The target is the ascorbate-specific PTS system EIIA component.

Target sequence: MTIKQLLQEANAVQVGIAARDWQQVIAMAARPLVEGGYIQASYPQAVIENTLTHGAYYVFEEGIAIPHARPETGVIRDCFSMVLLSEPVSFDGSDKADIVIMFGARDSNAHIEEGIRAIVTLLEDEETLVRLRQASSVAEVMEIL

Starting antibody Fv, numbered sequentially along each chain: VH: QVQLQESGPGLVKPSETLSLTCTVSGFSHFRFFSHWVRQAPGKGLEWLGVIDVLGDSLYNTPFTSRLTISVDTSKNQFSLKLSSVTAADTAVYYCARQYLTSLKHWGQGTLVTVSS VL: EIVLTQSPDFQSVTPKEKVTITCRASQSVKNLLHWYQQKPDQSPKLLIKHASTLLSGIPSRFSGSGSGTDFTLTINSLEAEDAATYYCQQAYTIKTTFGQGTKLEIK

A model of the two together, with the target as the first chain:
């Protein structure tokens, strides 16, 4: 299944979101996935702990963040959640990001790498980034994807 | 800025284990994926494998039985172990760091010779 | 298991001339193809990402084109310092692969 399909299934696209800090961003991105039964509440906690331990290794200077943790920390089903922030947020002293895509991949190292690669492949196109930043609704986002 | 440096023995005997460490320097820039690539004398680049910051690794198919890549983010290091080496494993070994999809940062490379 | 085939393997070139190097993938890699330059006794250096995007600091005489399976690296008005081996790399799959290399030498 594609990122678009998984985002639709989980109803997990949020646009124009304001957040106080990066920990709130993680909580907001996780919420539809926890409520939908895709991840356990321990998963976003593991993302926060990884960030504090390893730094914001999932943040890119293009303003993209891809928060994730190991599958055994609470992934139930493969999933994605997208949060488009109204203003960029710094992740634990890192570059700022305004396009946030959390993912959860079940079980394997290859699954985690495939999830990250799918997101990076989608977002390497600068035109796509511009269009996402201009989007004002979930419907507009789904047309871009 | 971000720098990578390979270290380890330059000479390894046949049937033994080749062991290398890559040290990454530059502030809090340990991102996504770290790679090992080698180059036999006079030959092209050969991708060996990749590891992410969480310790998840993937190896080039011919090496899956002999290769271990590991990471220690507290030391900003990742390492390579290649077991049961032969003369065919003589090469310059590079560590490289992925940014998005490209290998943007490379170490200087270290020659490892497999010889009796 | 995507095989990248470069052409030519070797070329003796004259300064100021245009040089074209090709890379063909065994299946589509979309635009996820990168070009590297490796001078003697040096590490590879990323020149072009995503088939056609020059890295900051790379001279404008370098350009890349193509998508899918057929890609080209072009050097307009070659300079002596461009003598090197050039590699394409596909990043479409996690198990990335390199082309066999194209060596350019100055005549």
């Amino acid at each position: 299944m594609t990122i678009k399909q998984l985002l639709q299934e989980a109803n997990a696209v949020q646009v124009g979101i304001a957040a106080r800090d990066w920990q709130q961003v993680i909580a907001m991105a996780a919420r539809p996935l926890v409520e939908g039964g895709y991840i356990q509440a321990s998963y976003p906690q593991a993302v926060i702990e990884n960030t504090l331990t390893h730094g914001a290794y999932y943040v890119f200077e293009e303003g993209i963040a891809i928060p994730h943790a190991r599958p055994e920390t609470g992934v139930i089903r493969d999933c994605f959640s997208m949060v488009l922030l109204s203003e960029p947020v710094s992740f634990d002293g890192s570059d700022k990001a305004d396009i946030v895509i959390m993912f959860g991949a079940r079980d394997s190292n290859a699954h985690i790498e495939e999830g990250i690669r799918a997101i990076v492949t989608l977002l390497e196109d600068e035109e796509t980034l511009v269009r996402l930043r201009q989007a004002s609704s979930v419907a507009e986002v789904m047309e871009i994807l | 800025q971000v720098q990578l440096q390979e270290s380890g023995p330059g000479l390894v005997k046949p049937s033994e284990t080749l062991s290398l460490t890559c040290t990454v320097s530059g502030f809090s820039h340990f991102r996504f994926f770290s790679h090992w690539v080698r180059q036999a004398p006079g030959k092209g680049l050969e991708w060996l494998g990749v590891i992410d910051v969480l310790g998840d690794s993937l190896y080039n198919t011919p090496f899956t039985s002999r290769l271990t890549i590991s990471v220690d983010t507290s030391k900003n290091q990742f390492s390579l172990k290649l077991s049961s080496v032969t003369a065919a494993d003589t090469a310059v070994y590079y560590c490289a760091r992925q940014y998005l999809t490209s290998l943007k940062h490379w170490g200087q490379g270290t020659l490892v010779t497999v010889s009796s | 298991e995507i095989v990248l085939t470069q052409s030519p393997d070797f070329q003796s070139v004259t300064p100021k001339e245009k040089v074209t190097i090709t890379c063909r993938a065994s299946q589509s890699v979309k635009n996820l193809l990168h070009w590297y330059q490796q001078k003697p006794d040096q590490s590879p250096k990323l020149l072009i990402k995503h088939a056609s995007t020059l890295l900051s600091g790379i001279p404008s005489r370098f350009s890349g084109s193509g998508s899918g399976t057929d890609f080209t690296l072009t050097i307009n008005s070659l300079e002596a310092e461009d003598a090197a081996t050039y590699y394409c790399q596909q990043a479409y799959t996690i198990k990335t692969t390199f082309g066999q290399g194209t060596k350019l030498e100055i005549k």

All structures and binding effects described here are computed, not measured.

The first trial combines heavy-chain V50S and V53L in CDR-H2, where V50 grazes target E113 and V53 rests against target H54 and Y57. The pair is predicted to impair binding. Serine makes no lasting contact, and leucine keeps valine's partners, but neighbouring heavy-chain L54 loses target Y57. The longer side chain may crowd its neighbour, although either change could be responsible.

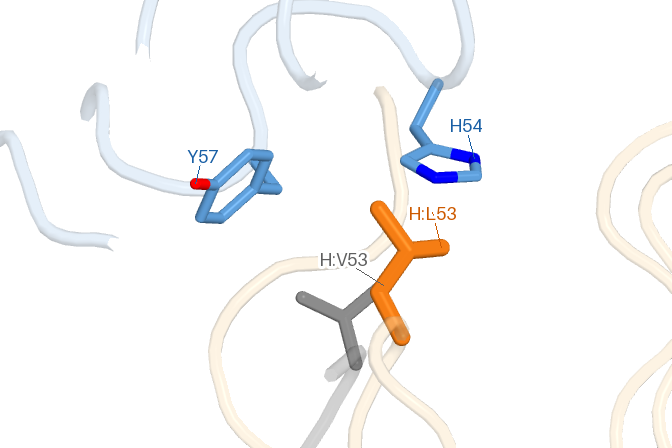
Heavy-chain V53L beside target H54 and Y57, with the old side chain gray, the new one orange and target residues blue. Dashes in these pictures mark polar contacts in a single prediction; the text counts only contacts that most of the models share.

Heavy-chain T101H replaces a CDR-H3 threonine that hydrogen-bonds to target E124. It underperforms in silico against the template, the best design so far. Histidine reaches target V120 and bonds to T121 and E124, yet heavy-chain L100 loses target E124 and light-chain L32 loses target T121. The ring probably gains its contacts at its neighbours' expense.

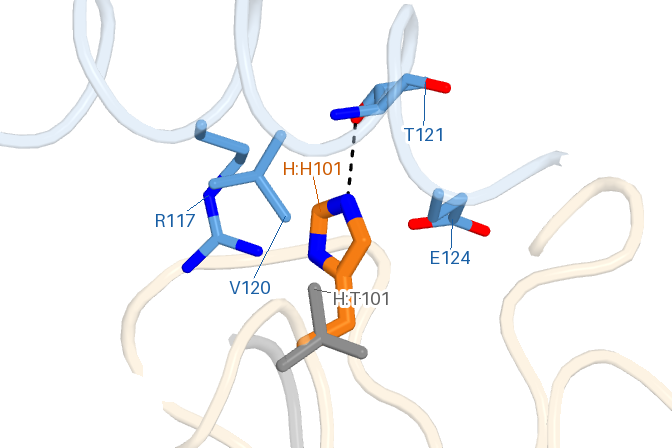
Heavy-chain T101H with target V120, T121 and E124.

Heavy-chain V53R puts a long, charged side chain where valine meets target H54 and Y57. The modelled interface deteriorates sharply. Arginine keeps Y57 and bonds to the backbone of H54, while heavy-chain framework residue T73 loses its own bond to that histidine. As with leucine, the site seems to resist extra length.

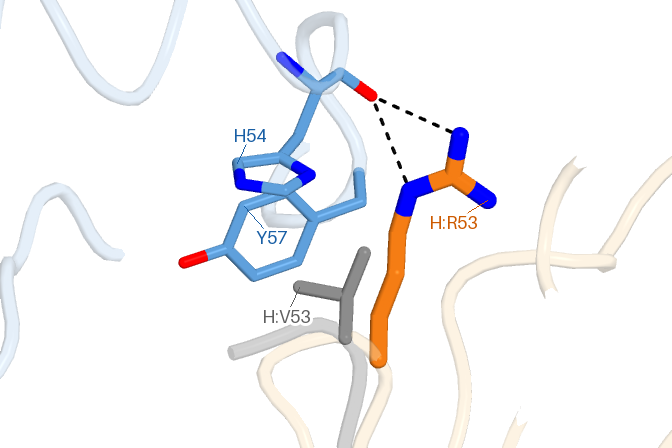
Heavy-chain V53R with target H54 and Y57.

In CDR-H1, heavy-chain F32Y adds a hydroxyl to a ring lying against target Y58, F60, H68 and I116. The change is predicted to be tolerated, without a clear gain, so the template stays. Tyrosine retains only F60 and I116, while heavy-chain L58 picks up target I112, perhaps offsetting the loss.

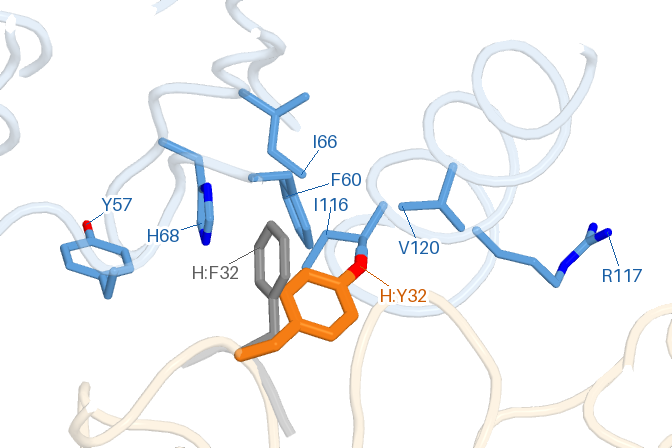
Heavy-chain F32Y with target F60, H68 and I116.

The next trial pairs heavy-chain V50E and Y99W. V50 only brushes target E113, whereas Y99, in CDR-H3, leans on target F60 and E61 and hydrogen-bonds to E62 and the E61 backbone. Together they are predicted to diminish binding. Tryptophan keeps the E62 bond but gives up F60 and the backbone bond, and the new glutamate merely skims target I112 and R117. Losing tyrosine's fit is a plausible cause, though not an isolated one.

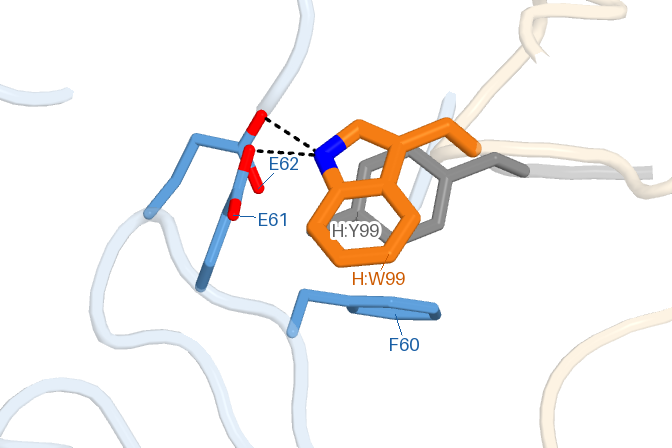
Heavy-chain Y99W with target F60, E61 and E62.

Heavy-chain R31Q and L54Q alter CDR-H1 and CDR-H2. R31 forms a salt bridge with target D95, and L54 lies against target Y57, A69 and R70, with a backbone bond to R70. Predicted binding is essentially unchanged, and neither change is kept. The salt bridge disappears, but Q54 hydrogen-bonds to target N50 and Y57 while still touching R70. These bonds may compensate for what is lost.

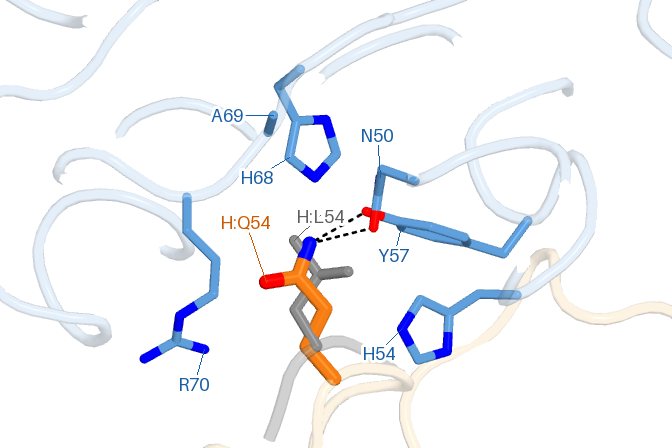
Heavy-chain L54Q with target N50, Y57 and R70.

Heavy-chain L54R replaces the same leucine, alongside light-chain Y92E at a CDR-L3 tyrosine that scarcely reaches target R117. The combination is predicted to be severely damaging. E92 gains a backbone bond to target R117, but R54 holds only target R70, and heavy-chain T73 loses target H54. Placing arginine against arginine may be costly, though the light-chain change could contribute.

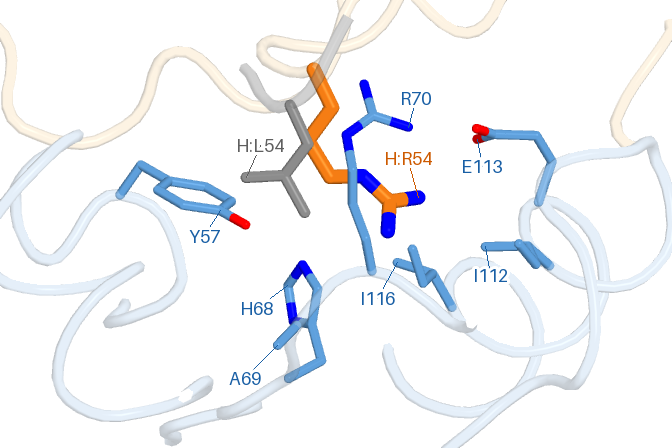
Heavy-chain L54R with target Y57, A69 and R70.

Heavy-chain L100H comes with light-chain T93A. The CDR-H3 leucine sits among target F60, V120 and E124, and the CDR-L3 threonine grazes target R117. This variant underperforms in silico by a wide margin. A93 still grazes its partner, while H100 trades leucine's packing for a bond to target E62. Heavy-chain Y99 also loses target F60 and E62. A polar ring probably suits this largely hydrophobic patch poorly, although it is not tested alone.

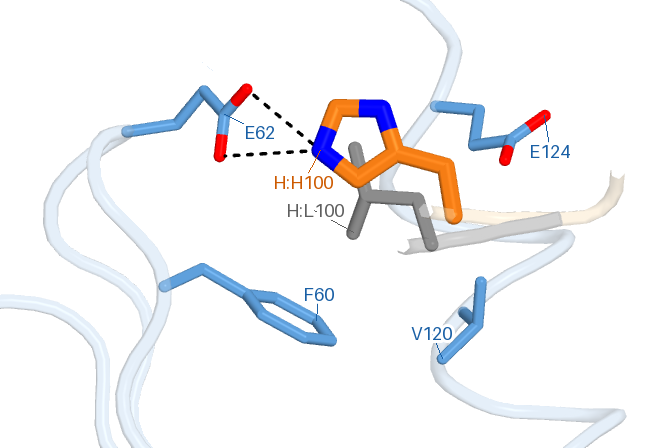
Heavy-chain L100H with target F60, E62, V120 and E124.

Heavy-chain D56I and S57E change adjacent CDR-H2 residues. D56 forms a salt bridge with target R70, and S57 lightly touches target N109 and E113. The modelled interface improves, and both changes enter the template. I56 nestles against target R70, S108, H111 and I112, whereas E57 only brushes I112. Heavy-chain D52 gains a bond to target H111, heavy-chain L58 meets target I112, and the light-chain Y92 backbone bonds to target R117. Broad packing may be worth more here than a salt bridge, whose partners must shed water to pair, but the credit belongs to both changes together.

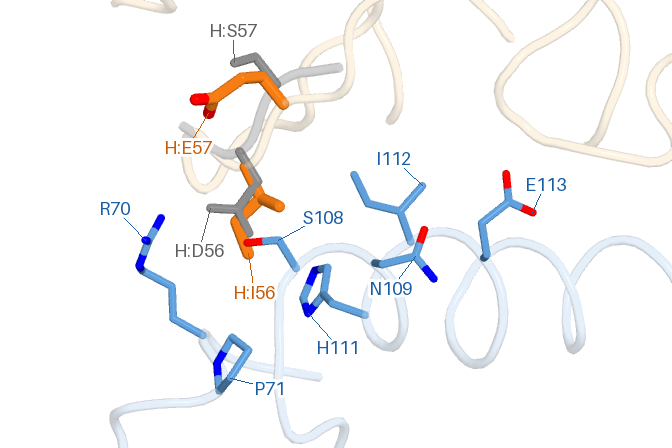
Heavy-chain D56I and S57E with target R70, S108, H111 and I112.

On this template, heavy-chain T101I is combined with light-chain Y92R. T101 bonds to target E124 through both side chain and backbone, and Y92 has its backbone bond to target R117. The pair is predicted to be neutral and is not carried forward. Those bonds vanish, but I101 still touches target E124, and light-chain I94 gains target R117. Isoleucine branches near the backbone as threonine does and histidine does not, so shape may matter more than hydrogen bonding here.

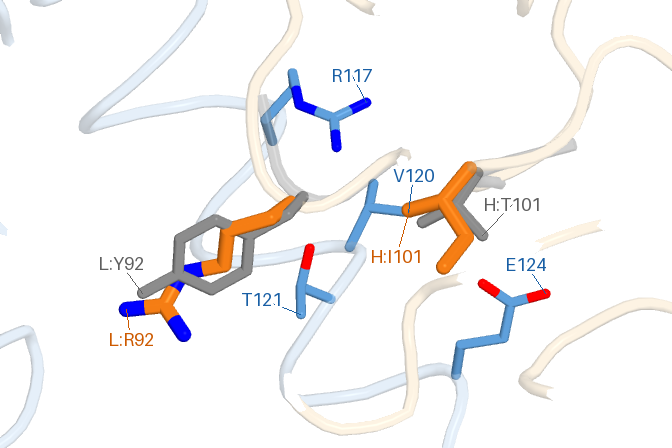
Heavy-chain T101I and light-chain Y92R with target R117 and E124.

Heavy-chain L54Y replaces a leucine that now touches target N50 as well as Y57, A69 and R70. It is predicted to impair binding greatly. Tyrosine bonds to target N50, Y57 and the H68 backbone, but A69 and the backbone bond to R70 are lost, and heavy-chain T73 parts from target H54. The bulky ring probably shifts the loop, at a cost its new bonds cannot repay.

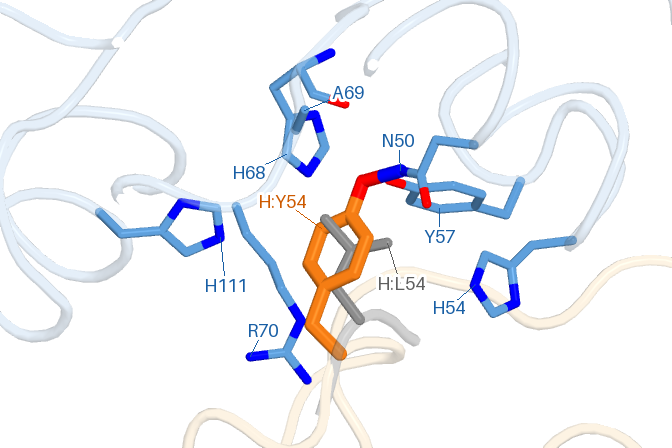
Heavy-chain L54Y with target N50, Y57, H68 and R70.

Heavy-chain I56R exchanges the isoleucine lodged against target R70, S108, H111 and I112. The modelled interface deteriorates. Arginine keeps S108 and I112 and bonds to the S108 backbone, but leaves R70 and H111, and heavy-chain D52 loses its bond to target H111. Repulsion from target R70 may turn the new side chain away.

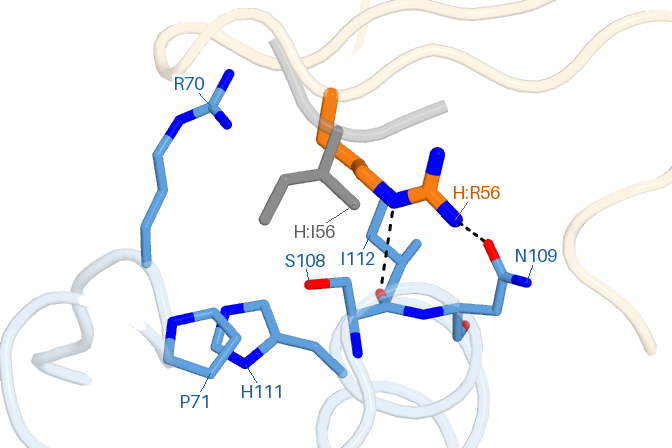
Heavy-chain I56R with target R70, S108, H111 and I112.

Heavy-chain F32V and D52V are tried together. In this template F32 contacts target F60, I116 and V120, and D52, in CDR-H2, bonds to target H111. The pair is predicted to diminish binding steeply. V32 reaches only target Y57, V52 swaps its bond for contact with target I116, and heavy-chain V53 leaves target H54 and Y57. Valine may be too short at position 32, the aspartate's bond may matter, or both.

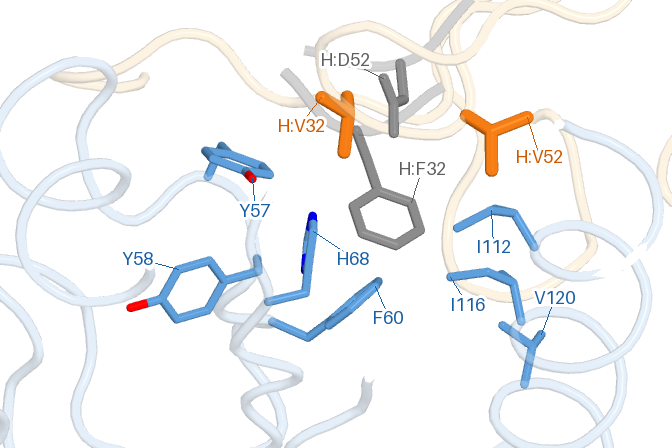
Heavy-chain F32V and D52V with target Y57, F60, I116 and V120.

Heavy-chain L100F places an aromatic ring where leucine meets target F60, V120 and E124. It is predicted to boost binding and joins the template. Phenylalanine keeps those partners and adds target E62 and I64, while light-chain framework residue K49 gains a salt bridge with target E124. A larger nonpolar side chain seems to fill this patch more completely, which fits the poor showing of the variant with polar histidine.

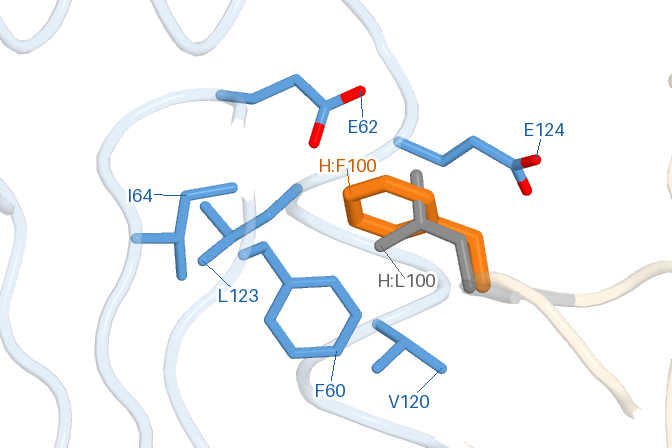
Heavy-chain L100F with target F60, E62, I64, V120 and E124.

Heavy-chain F30G and F32L remove two rings from CDR-H1. F30 skims target A56 and Y57, and F32 has no persistent contact in the current template. The pair is predicted to be advantageous and is kept. G30 makes a backbone-to-backbone bond with target V59, and L32 settles against target Y57, Y58, F60 and I116. Heavy-chain R31 exchanges its bond to the target V59 backbone for bonds to the backbones of H54 and Y57. Glycine's flexibility and leucine's fit may together reseat the loop, but their shares cannot be separated.

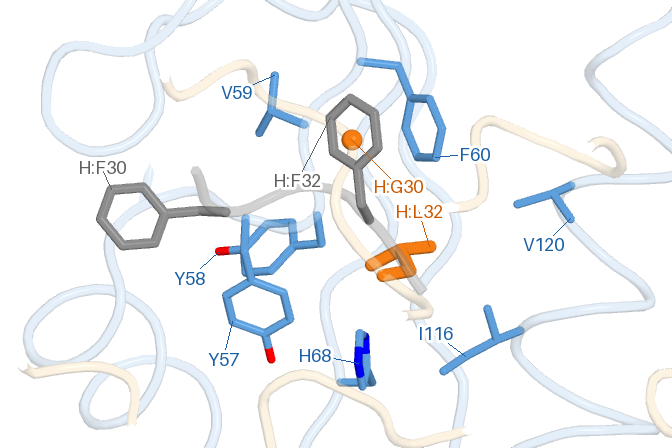
Heavy-chain F30G and F32L with target Y57, Y58, V59, F60 and I116.

The best design overall carries heavy-chain F30G, F32L, D56I, S57E and L100F. It far outperforms the starting antibody in silico, and its interface is modelled with confidence.

Its sequence: VH: QVQLQESGPGLVKPSETLSLTCTVSGFSHGRLFSHWVRQAPGKGLEWLGVIDVLGIELYNTPFTSRLTISVDTSKNQFSLKLSSVTAADTAVYYCARQYFTSLKHWGQGTLVTVSS VL: EIVLTQSPDFQSVTPKEKVTITCRASQSVKNLLHWYQQKPDQSPKLLIKHASTLLSGIPSRFSGSGSGTDFTLTINSLEAEDAATYYCQQAYTIKTTFGQGTKLEIK

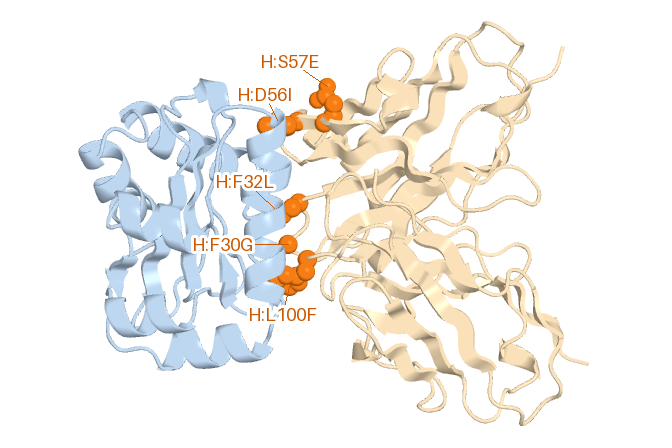
The whole final complex, with the target pale blue, the binder pale orange and side chains that differ from the start as orange spheres.

Against this target, the predictions favor well-fitted nonpolar side chains at the main heavy-chain positions. These are phenylalanine at 100 against target F60, I64, V120 and L123, leucine at 32 against target Y57, Y58, F60 and I116, and isoleucine at 56 between target R70 and I112. The latter two are supported only in company with heavy-chain G30 and E57, respectively. Compact valine suits heavy-chain 53, and leucine suits 54, where glutamine also appears tolerable.

Around this core, the favored design holds polar contacts from heavy-chain Y99 to target E61 and E62, heavy-chain D52 to target H111, and heavy-chain T73 to target H54. Heavy-chain T101 and light-chain K49 and H50 converge on target E124.

The predictions disfavor arginine at heavy-chain 53 or 56, tyrosine at 54 and histidine at 101. Paired changes also cast doubt on heavy-chain valine at 32 or 52, arginine at 54, tryptophan at 99 and histidine at 100. Above all, they favor side chains that fit without dislodging their neighbours over larger ones that simply add hydrogen bonds.